Side-chain swaps in a minibinder for FlgN

The target is the FlgN protein, in this sequence: MMHSIDARVELRRLEEACRQTRHQIGLIERQIIRKMTALVPSLGQRRPGHHRGKRLEPEAFLCRYRSSLAAITAERQPEIDALSSRLARQEAAIASFHARISLMHDCAGAGQGTNDDRDPSRSGGRTVQRDLMH

The starting minibinder is: MKKSFNEKVLEMFMKAFKKAKEKGSPKGFEEIAEEVMEEYDSFFDDEGGEEIKEMIRKFFKFIFD

Here is the predicted structure of the unmutated complex.
């Protein structure tokens, strides 16, 4: 059972975990980009003996780039998929908490909320509505 | 529907190629990289955006001199 203060603390913890999950995905994506950046000279290298002094055709570079990107991303795809699934669940939980908090404020607005809430024990006969979510 | 990471990175390269071909000039690679990154500014975090700009610059330096 959560009091409104406990719900806010838990929401903050969910938001922090969500930020960490996003950061972890970003780290993997940046690692992939760094690997691709290091490959650029190799991918742009001309075939020996064919066209010395001429630039590699852009379409040939893109073909090699696309293949390498797919291979390097595939090495990390299970990690990305797992983190993305976790992120989706975290975002859904955060959205659910926001909906509950907003509904509690609407109900409290109709009945007038007090400034500082106390323990779940009654305080002065005011009624705090509890939403049951399941 | 959300584009995959690979699709977005490749799309950025395709746009950089297109801009370079359309200009047909020795315009600086930094300018093209900045123009492309402005279209995708919200897709990557700040660190990711800088790494992609560097990748585009390296590509142009190697391919087009």
């Amino acid at each position: 059972m959560m009091h409104s203060i406990d719900a806010r603390v838990e929401l903050r913890r969910l938001e922090e975990a969500c930020r960490q999950t996003r950061h972890q995905i970003g780290l993997i994506e940046r690692q992939i980009i760094r690997k691709m950046t290091a490959l650029v000279p190799s991918l742009g290298q001309r075939r020996p003996g064919h066209h010395r002094g001429k630039r590699l055709e852009p379409e040939a570079f893109l073909c090699r780039y696309r293949s390498s990107l797919a291979a390097i991303t595939a090495e990390r795809q299970p990690e990305i998929d797992a983190l993305s699934s976790r992120l989706a669940r975290q975002e859904a939980a955060i959205a659910s908490f926001h909906a509950r908090i907003s509904l509690m404020h609407d109900c409290a607005g109709a009945g007038q909320g007090t400034n500082d809430d106390r323990d779940p024990s009654r305080s002065g006969g005011r009624t705090v509505q509890r939403d049951l979510m399941h | 529907m959300k584009k995959s990471f690979n699709e977005k990175v490749l799309e950025m390269f395709m746009k950089a190629f297109k801009k370079a071909k359309e200009k047909g000039s020795p315009k600086g690679f930094e300018e093209i990289a900045e123009e492309v990154m402005e279209e995708y500014d919200s897709f990557f975090d700040d660190e990711g955006g800088e790494e992609i700009k560097e990748m585009i610059r390296k590509f142009f330096k190697f391919i087009f001199d």

Every structure and outcome here reflects how a predictive model sees the interface, and none comes from an experiment.

Problem: The best design so far serves as the template for each swap, beginning with the starting minibinder. What does L10V do in its first helix?

Solution: The design ranks about level, and the template stays. Both leucine and valine rest against the target's R66, so this contact seems not to need the longer side chain.

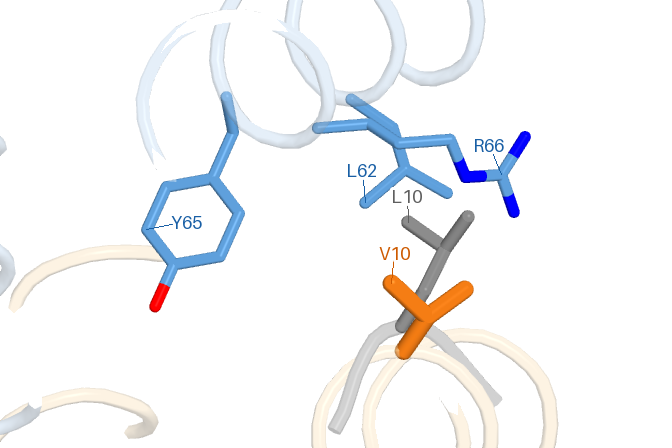
L10V beside target L62, Y65 and R66, with the old side chain in gray, the new one in orange and target residues in blue. Dashes in these pictures mark polar contacts in a single prediction; the discussion ignores those that don't recur across predictions.

Problem: How does the binder respond to F5Y in helix 1 together with F62N in helix 3?

Solution: The ranking is essentially unchanged, and neither swap is kept. F5 lies against target E29, I32 and I33, whereas tyrosine holds only I33. F62 covers target P41, G44 and Q45, while asparagine finds no steady partner. The binder shifts, bringing its L10 onto target Y65 but losing other contacts, including its D45 salt bridge to target R30. The contacts don't explain why this costs so little.

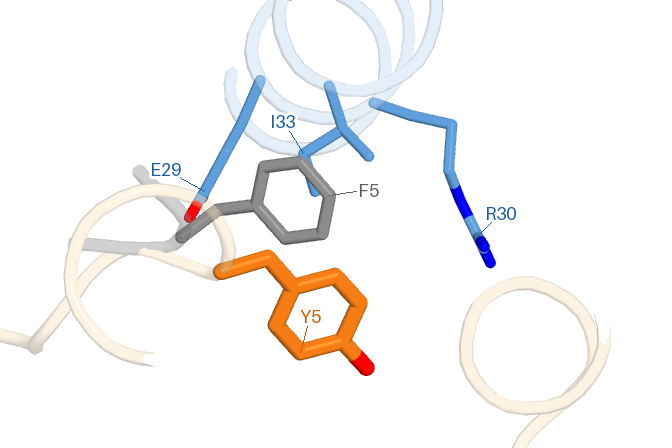
F5Y near target E29, R30 and I33, with the old binder laid onto the new pose.

Problem: What about F5W combined with E51K?

Solution: The pair is less likely to bind, by the model, and is dropped. The binder can no longer be placed with confidence. Tryptophan may crowd the target patch around I32 and I33, and lysine puts a positive charge where binder E51 forms a salt bridge with target R34. Either could be responsible.

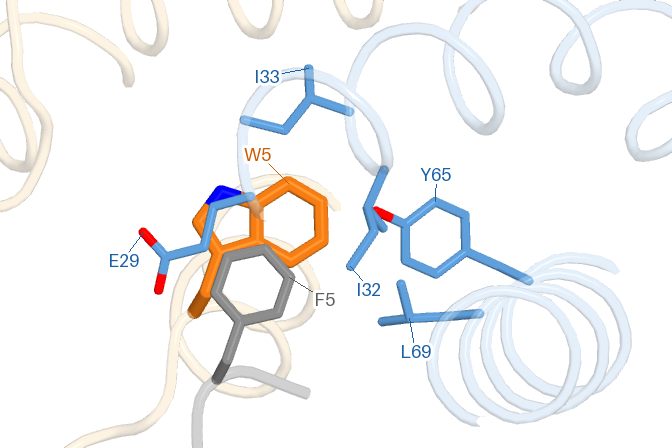
F5W among target E29, I32, I33, Y65 and L69.

Problem: What happens with V9G in helix 1?

Solution: This swap is predicted to destabilize the complex, so valine stays. V9 nestles against target Y65 and L69, and with glycine the pose becomes uncertain. Glycine offers no side chain to these hydrophobic neighbors and tends to loosen helices, both plausible reasons for the decline.

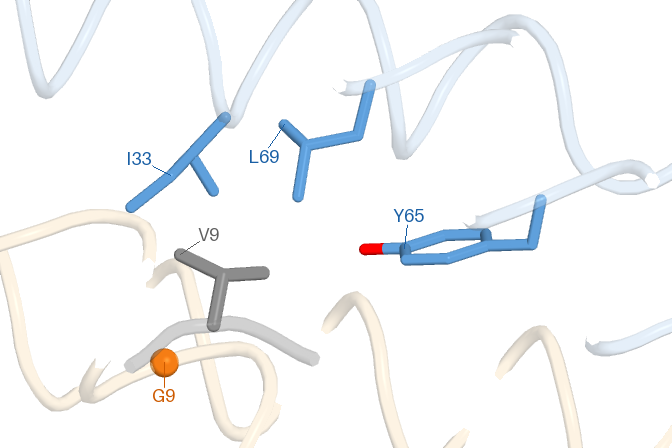
V9G next to target I33, Y65 and L69.

Problem: How does D45W, in the loop before the binder's third helix, compare?

Solution: It comes out roughly even by the score and is not adopted. Tryptophan cannot reproduce the salt bridge from D45 to target R30, and the design has no reliable pose, so the tie is weak evidence that this charge is dispensable.

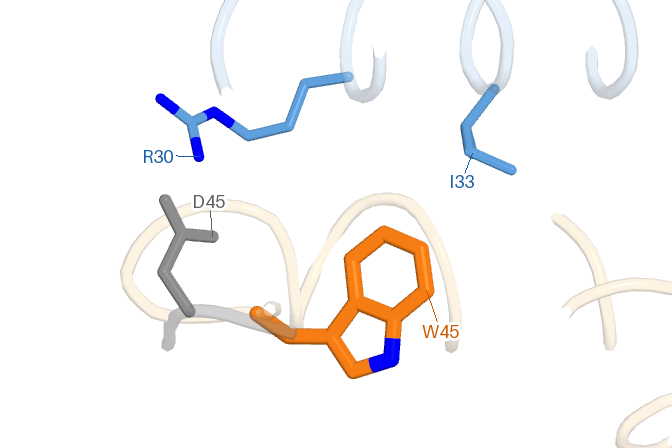
D45W near target R30 and I33.

Problem: What follows from making L10N and F13A together in helix 1?

Solution: The design ranks far higher and becomes the template. N10 touches target R66, as leucine does. F13 contacts target F61 and Y65, while alanine keeps only Y65. Elsewhere, binder K21 reaches target P58, binder E54 reaches target T37, and binder F62 trades target P41 for F61. Removing a bulky ring may let the helices settle differently around F61, but neither swap can be credited alone.

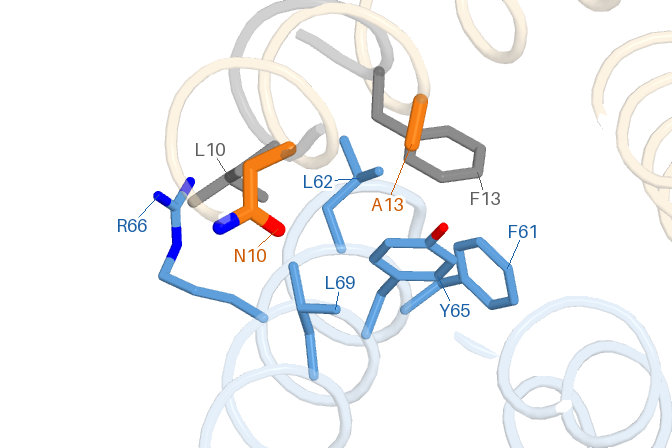
L10N and F13A facing target F61, L62, Y65, R66 and L69.

Problem: With those two swaps in place, what is the effect of E51D in helix 3?

Solution: The model finds this design more likely to bind, and it is the new template. Aspartate, like glutamate, lies against target R30 and R34 and forms a salt bridge with R34, while binder E54 slips off target T37. The shorter acid may hold its charge in place with less flexibility, though the contacts show no clear gain.

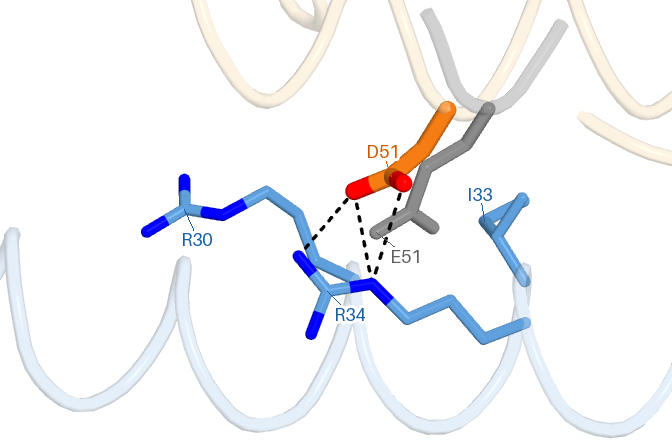
E51D alongside target R30, I33 and R34.

Problem: How does F5Y fare when paired with E54K?

Solution: The result is far inferior by the score, and both swaps are discarded. F5 has its usual place on target E29, I32 and I33, and E54 only grazes target T37. After the swaps, no dependable pose emerges. The tyrosine hydroxyl may fit poorly, or lysine may be repelled by this arginine-rich target helix. An earlier design carrying F5Y held level, so tyrosine cannot simply be blamed.

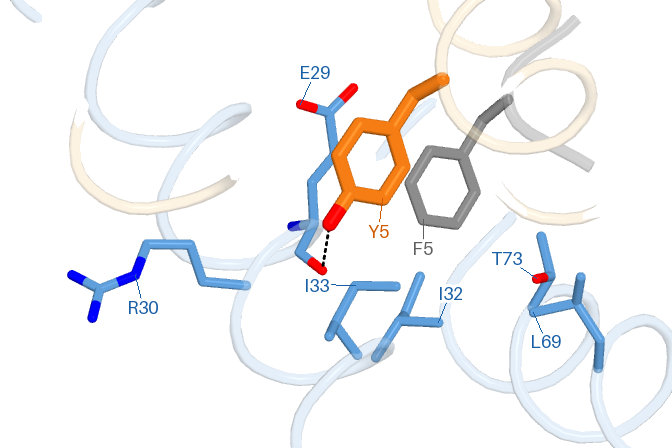
F5Y surrounded by target E29, R30, I32, I33, L69 and T73.

Problem: What does F5L do by itself?

Solution: It is predicted to destabilize the complex severely, and F5 remains. With leucine in place of the ring that spans target E29, I32 and I33, the model loses confidence in the pose. Leucine is hydrophobic too, which suggests that the size and flat shape of phenylalanine matter here.

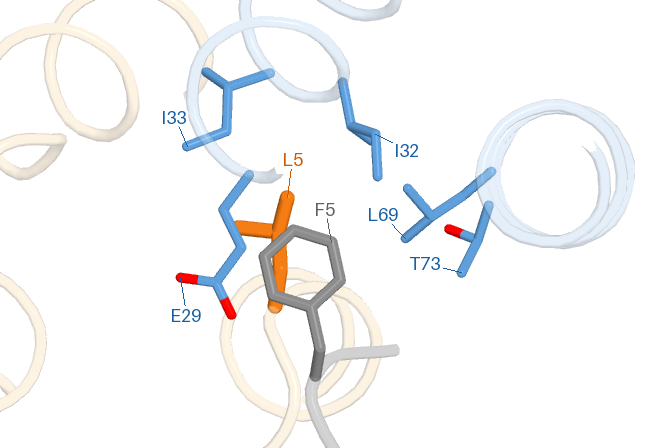
F5L with target E29, I32, I33, L69 and T73.

Problem: And if F5L comes with its neighbor N6K?

Solution: This design ranks far below the template and is set aside, with no trustworthy pose. Besides losing the F5 ring, it replaces N6, which sits against target L69 and T73 and hydrogen bonds to T73. Since F5L alone already causes a large drop, the effect of lysine is unclear.

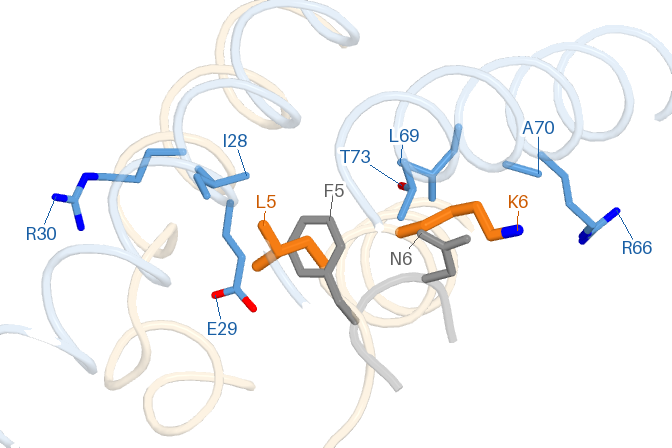
F5L and N6K near target E29, R30, L69 and T73, with the variant laid onto the earlier design's pose.

Problem: Where does N10A leave the design?

Solution: It is about as likely to bind, by the model, and the template keeps N10. Alanine still touches target R66, and binder F44 picks up target I33. Leucine, valine, asparagine and alanine all reach R66, so position 10 looks tolerant, and the earlier gain probably does not depend on the asparagine's amide.

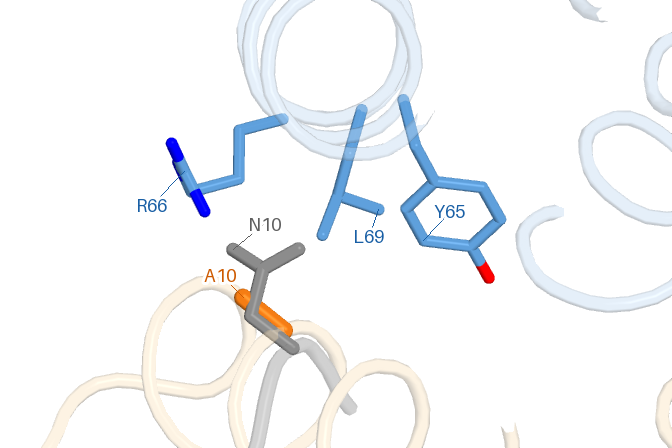
N10A close to target Y65, R66 and L69.

Problem: What comes of N6W in helix 1?

Solution: The ranking falls sharply, so N6 is retained. Asparagine fits against target L69 and T73 and hydrogen bonds to the threonine, while the tryptophan design cannot be confidently positioned. A large ring probably lacks room here and is unlikely to reproduce that bond.

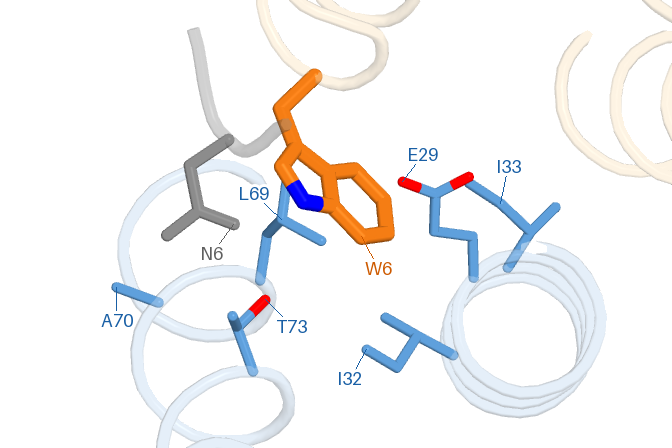
N6W near target E29, I33, L69, A70 and T73.

Problem: How do F17G in helix 1 and D45E in the loop work out together?

Solution: The model rates the pair much less likely to bind, and neither swap carries forward. The pose is left in doubt. Glycine removes the ring that covers target P58, F61 and L62, whereas glutamate keeps the charge that D45 presents to target R30. F17G is the likelier cause on chemical grounds, but it is not tested alone.

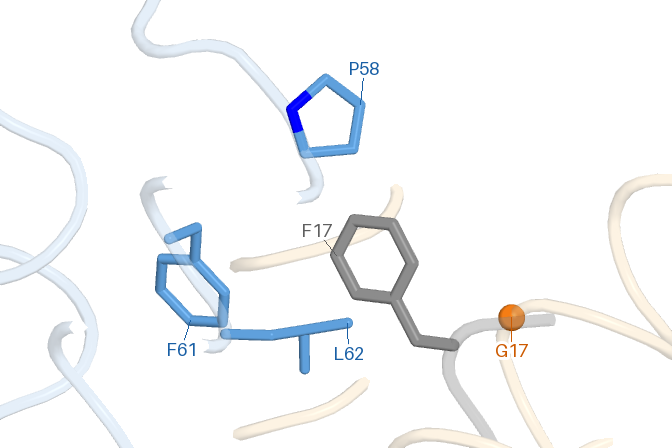
F17G opposite target P58, F61 and L62, with the variant laid onto the earlier design's pose.

Problem: What does the model make of V9K?

Solution: It predicts a strongly destabilized complex, and the swap is rejected. In this template V9 sits among target I33, Y65 and L69, and lysine yields no convincing pose. Burying a long, charged side chain there is probably costly. Together with V9G, this points to a site that wants a compact hydrophobic residue.

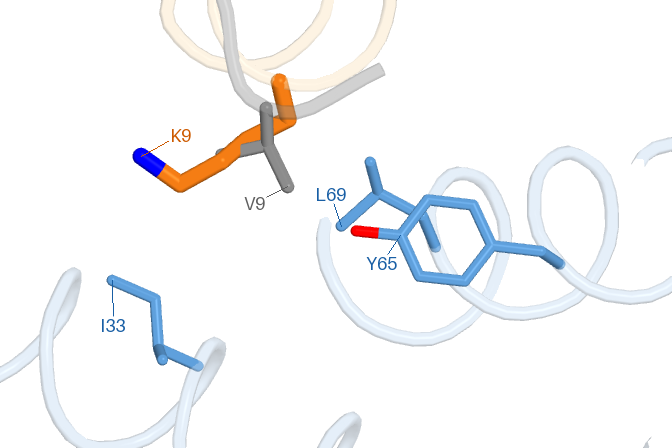
V9K amid target I33, Y65 and L69.

Problem: What happens when F62N is made alone?

Solution: The design is much inferior by the score, and F62 stays. Here phenylalanine contacts target G44 and F61, and its backbone hydrogen bonds to target R55. Asparagine touches target V40 and F61 instead, and the salt bridge from binder D45 to target R30 disappears. The earlier design with F62N held level, so the ring may matter more now that it lies against F61.

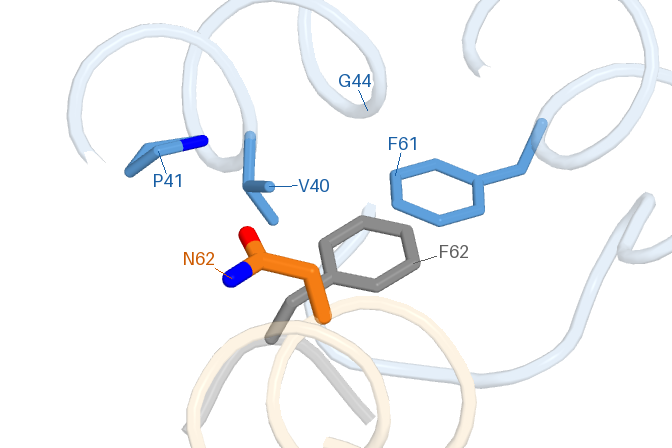
F62N by target V40, P41, G44 and F61.

Problem: What is the effect of D65A at the binder's C-terminus?

Solution: The ranking hardly moves, and the template is unchanged. D65 merely brushes target R55, and alanine has no lasting contact, while binder E54 regains target T37. A charge on a loose chain end probably contributes little.

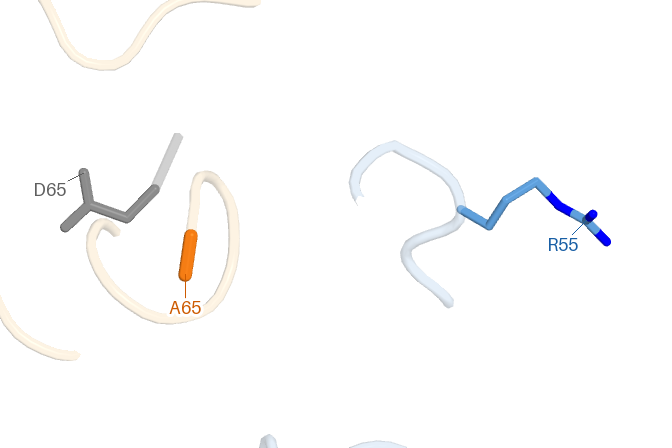
D65A near target R55.

Problem: How does E54L play out in helix 3?

Solution: It ranks lower and is not kept. Leucine settles onto target T37, which glutamate scarcely reaches. Binder N10 also gains target L69, but binder V9 loses target Y65. The added contact at the edge may come at the expense of more central packing, or the negative charge may be useful near the target's arginines.

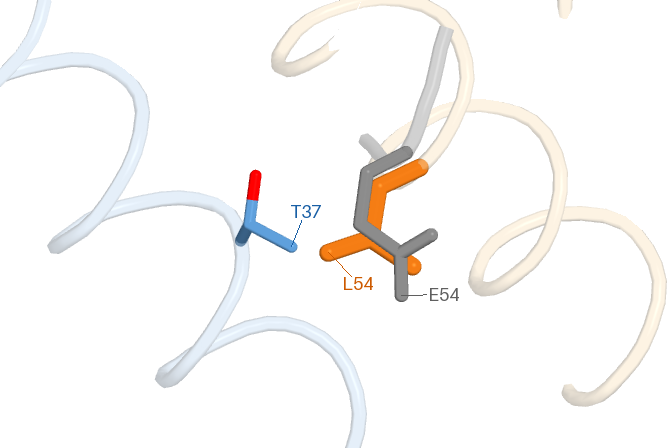
E54L beside target T37.

Problem: What does M1S do at the binder's N-terminus?

Solution: The swap is predicted to stabilize the complex, and this design becomes the template. Neither methionine nor serine contacts the target steadily, and binder F62 loses its backbone hydrogen bond to target R55, so the contacts do not account for the gain. Serine often caps the start of a helix, which is one possible explanation.

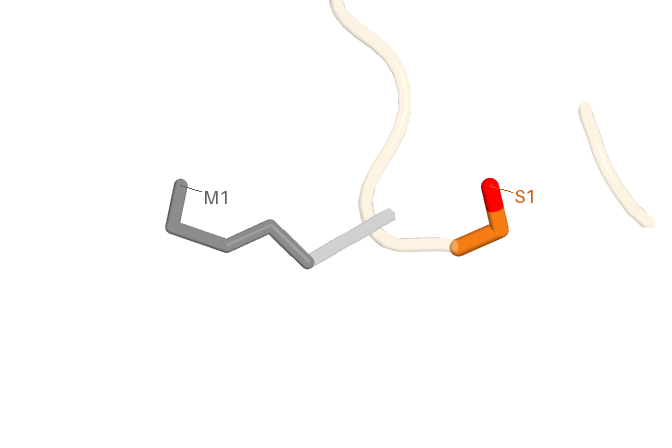
M1S, with the old binder laid onto the new pose and no target residue close enough to draw.

The best design overall carries M1S, L10N, F13A and E51D. It ranks far above the start and has a confidently predicted interface. Its sequence is: SKKSFNEKVNEMAMKAFKKAKEKGSPKGFEEIAEEVMEEYDSFFDDEGGEDIKEMIRKFFKFIFD

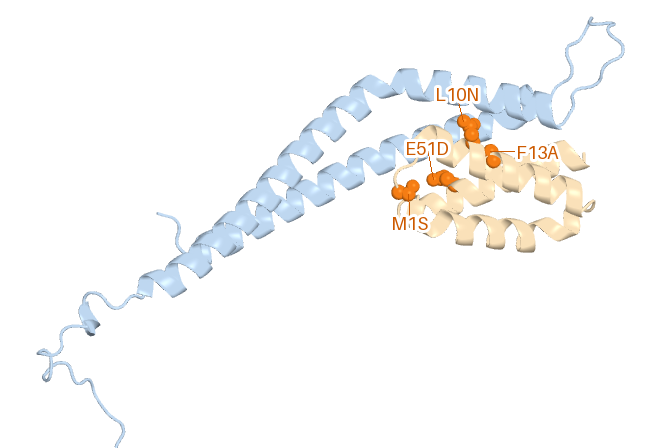
The final complex, with the target in pale blue, the binder in pale orange and side chains that differ from the start as orange spheres.

Against FlgN, the predictions favor hydrophobic side chains of well-matched size along the binder's first helix: phenylalanine at 5 for target I32 and I33, and valine at 9 among target I33, Y65 and L69. A small polar asparagine at 6 supplies the hydrogen bond to target T73. Position 10 is permissive, and alanine at 13 is favored, at least alongside a smaller residue at 10. Binder M14 and F17 cover the target patch around L62, though neither is tested alone.

On the third helix, the modelled interface rests on binder M55, F59 and F62, which between them cover target T37, V40, G44, F61 and Y65. Of these, only F62 is varied, and the later template prefers its ring to asparagine. Acids at binder positions 45, 47 and 51 pair with target R30 and R34, with aspartate preferred at 51. Away from the interface, serine is favored at position 1.

The predictions argue against leucine at binder position 5, tryptophan at 6, glycine or lysine at 9, and leucine at 54. Designs that place lysine at 51 or 54, or glycine at 17, also rank lower, although each carries a second swap that could share the blame.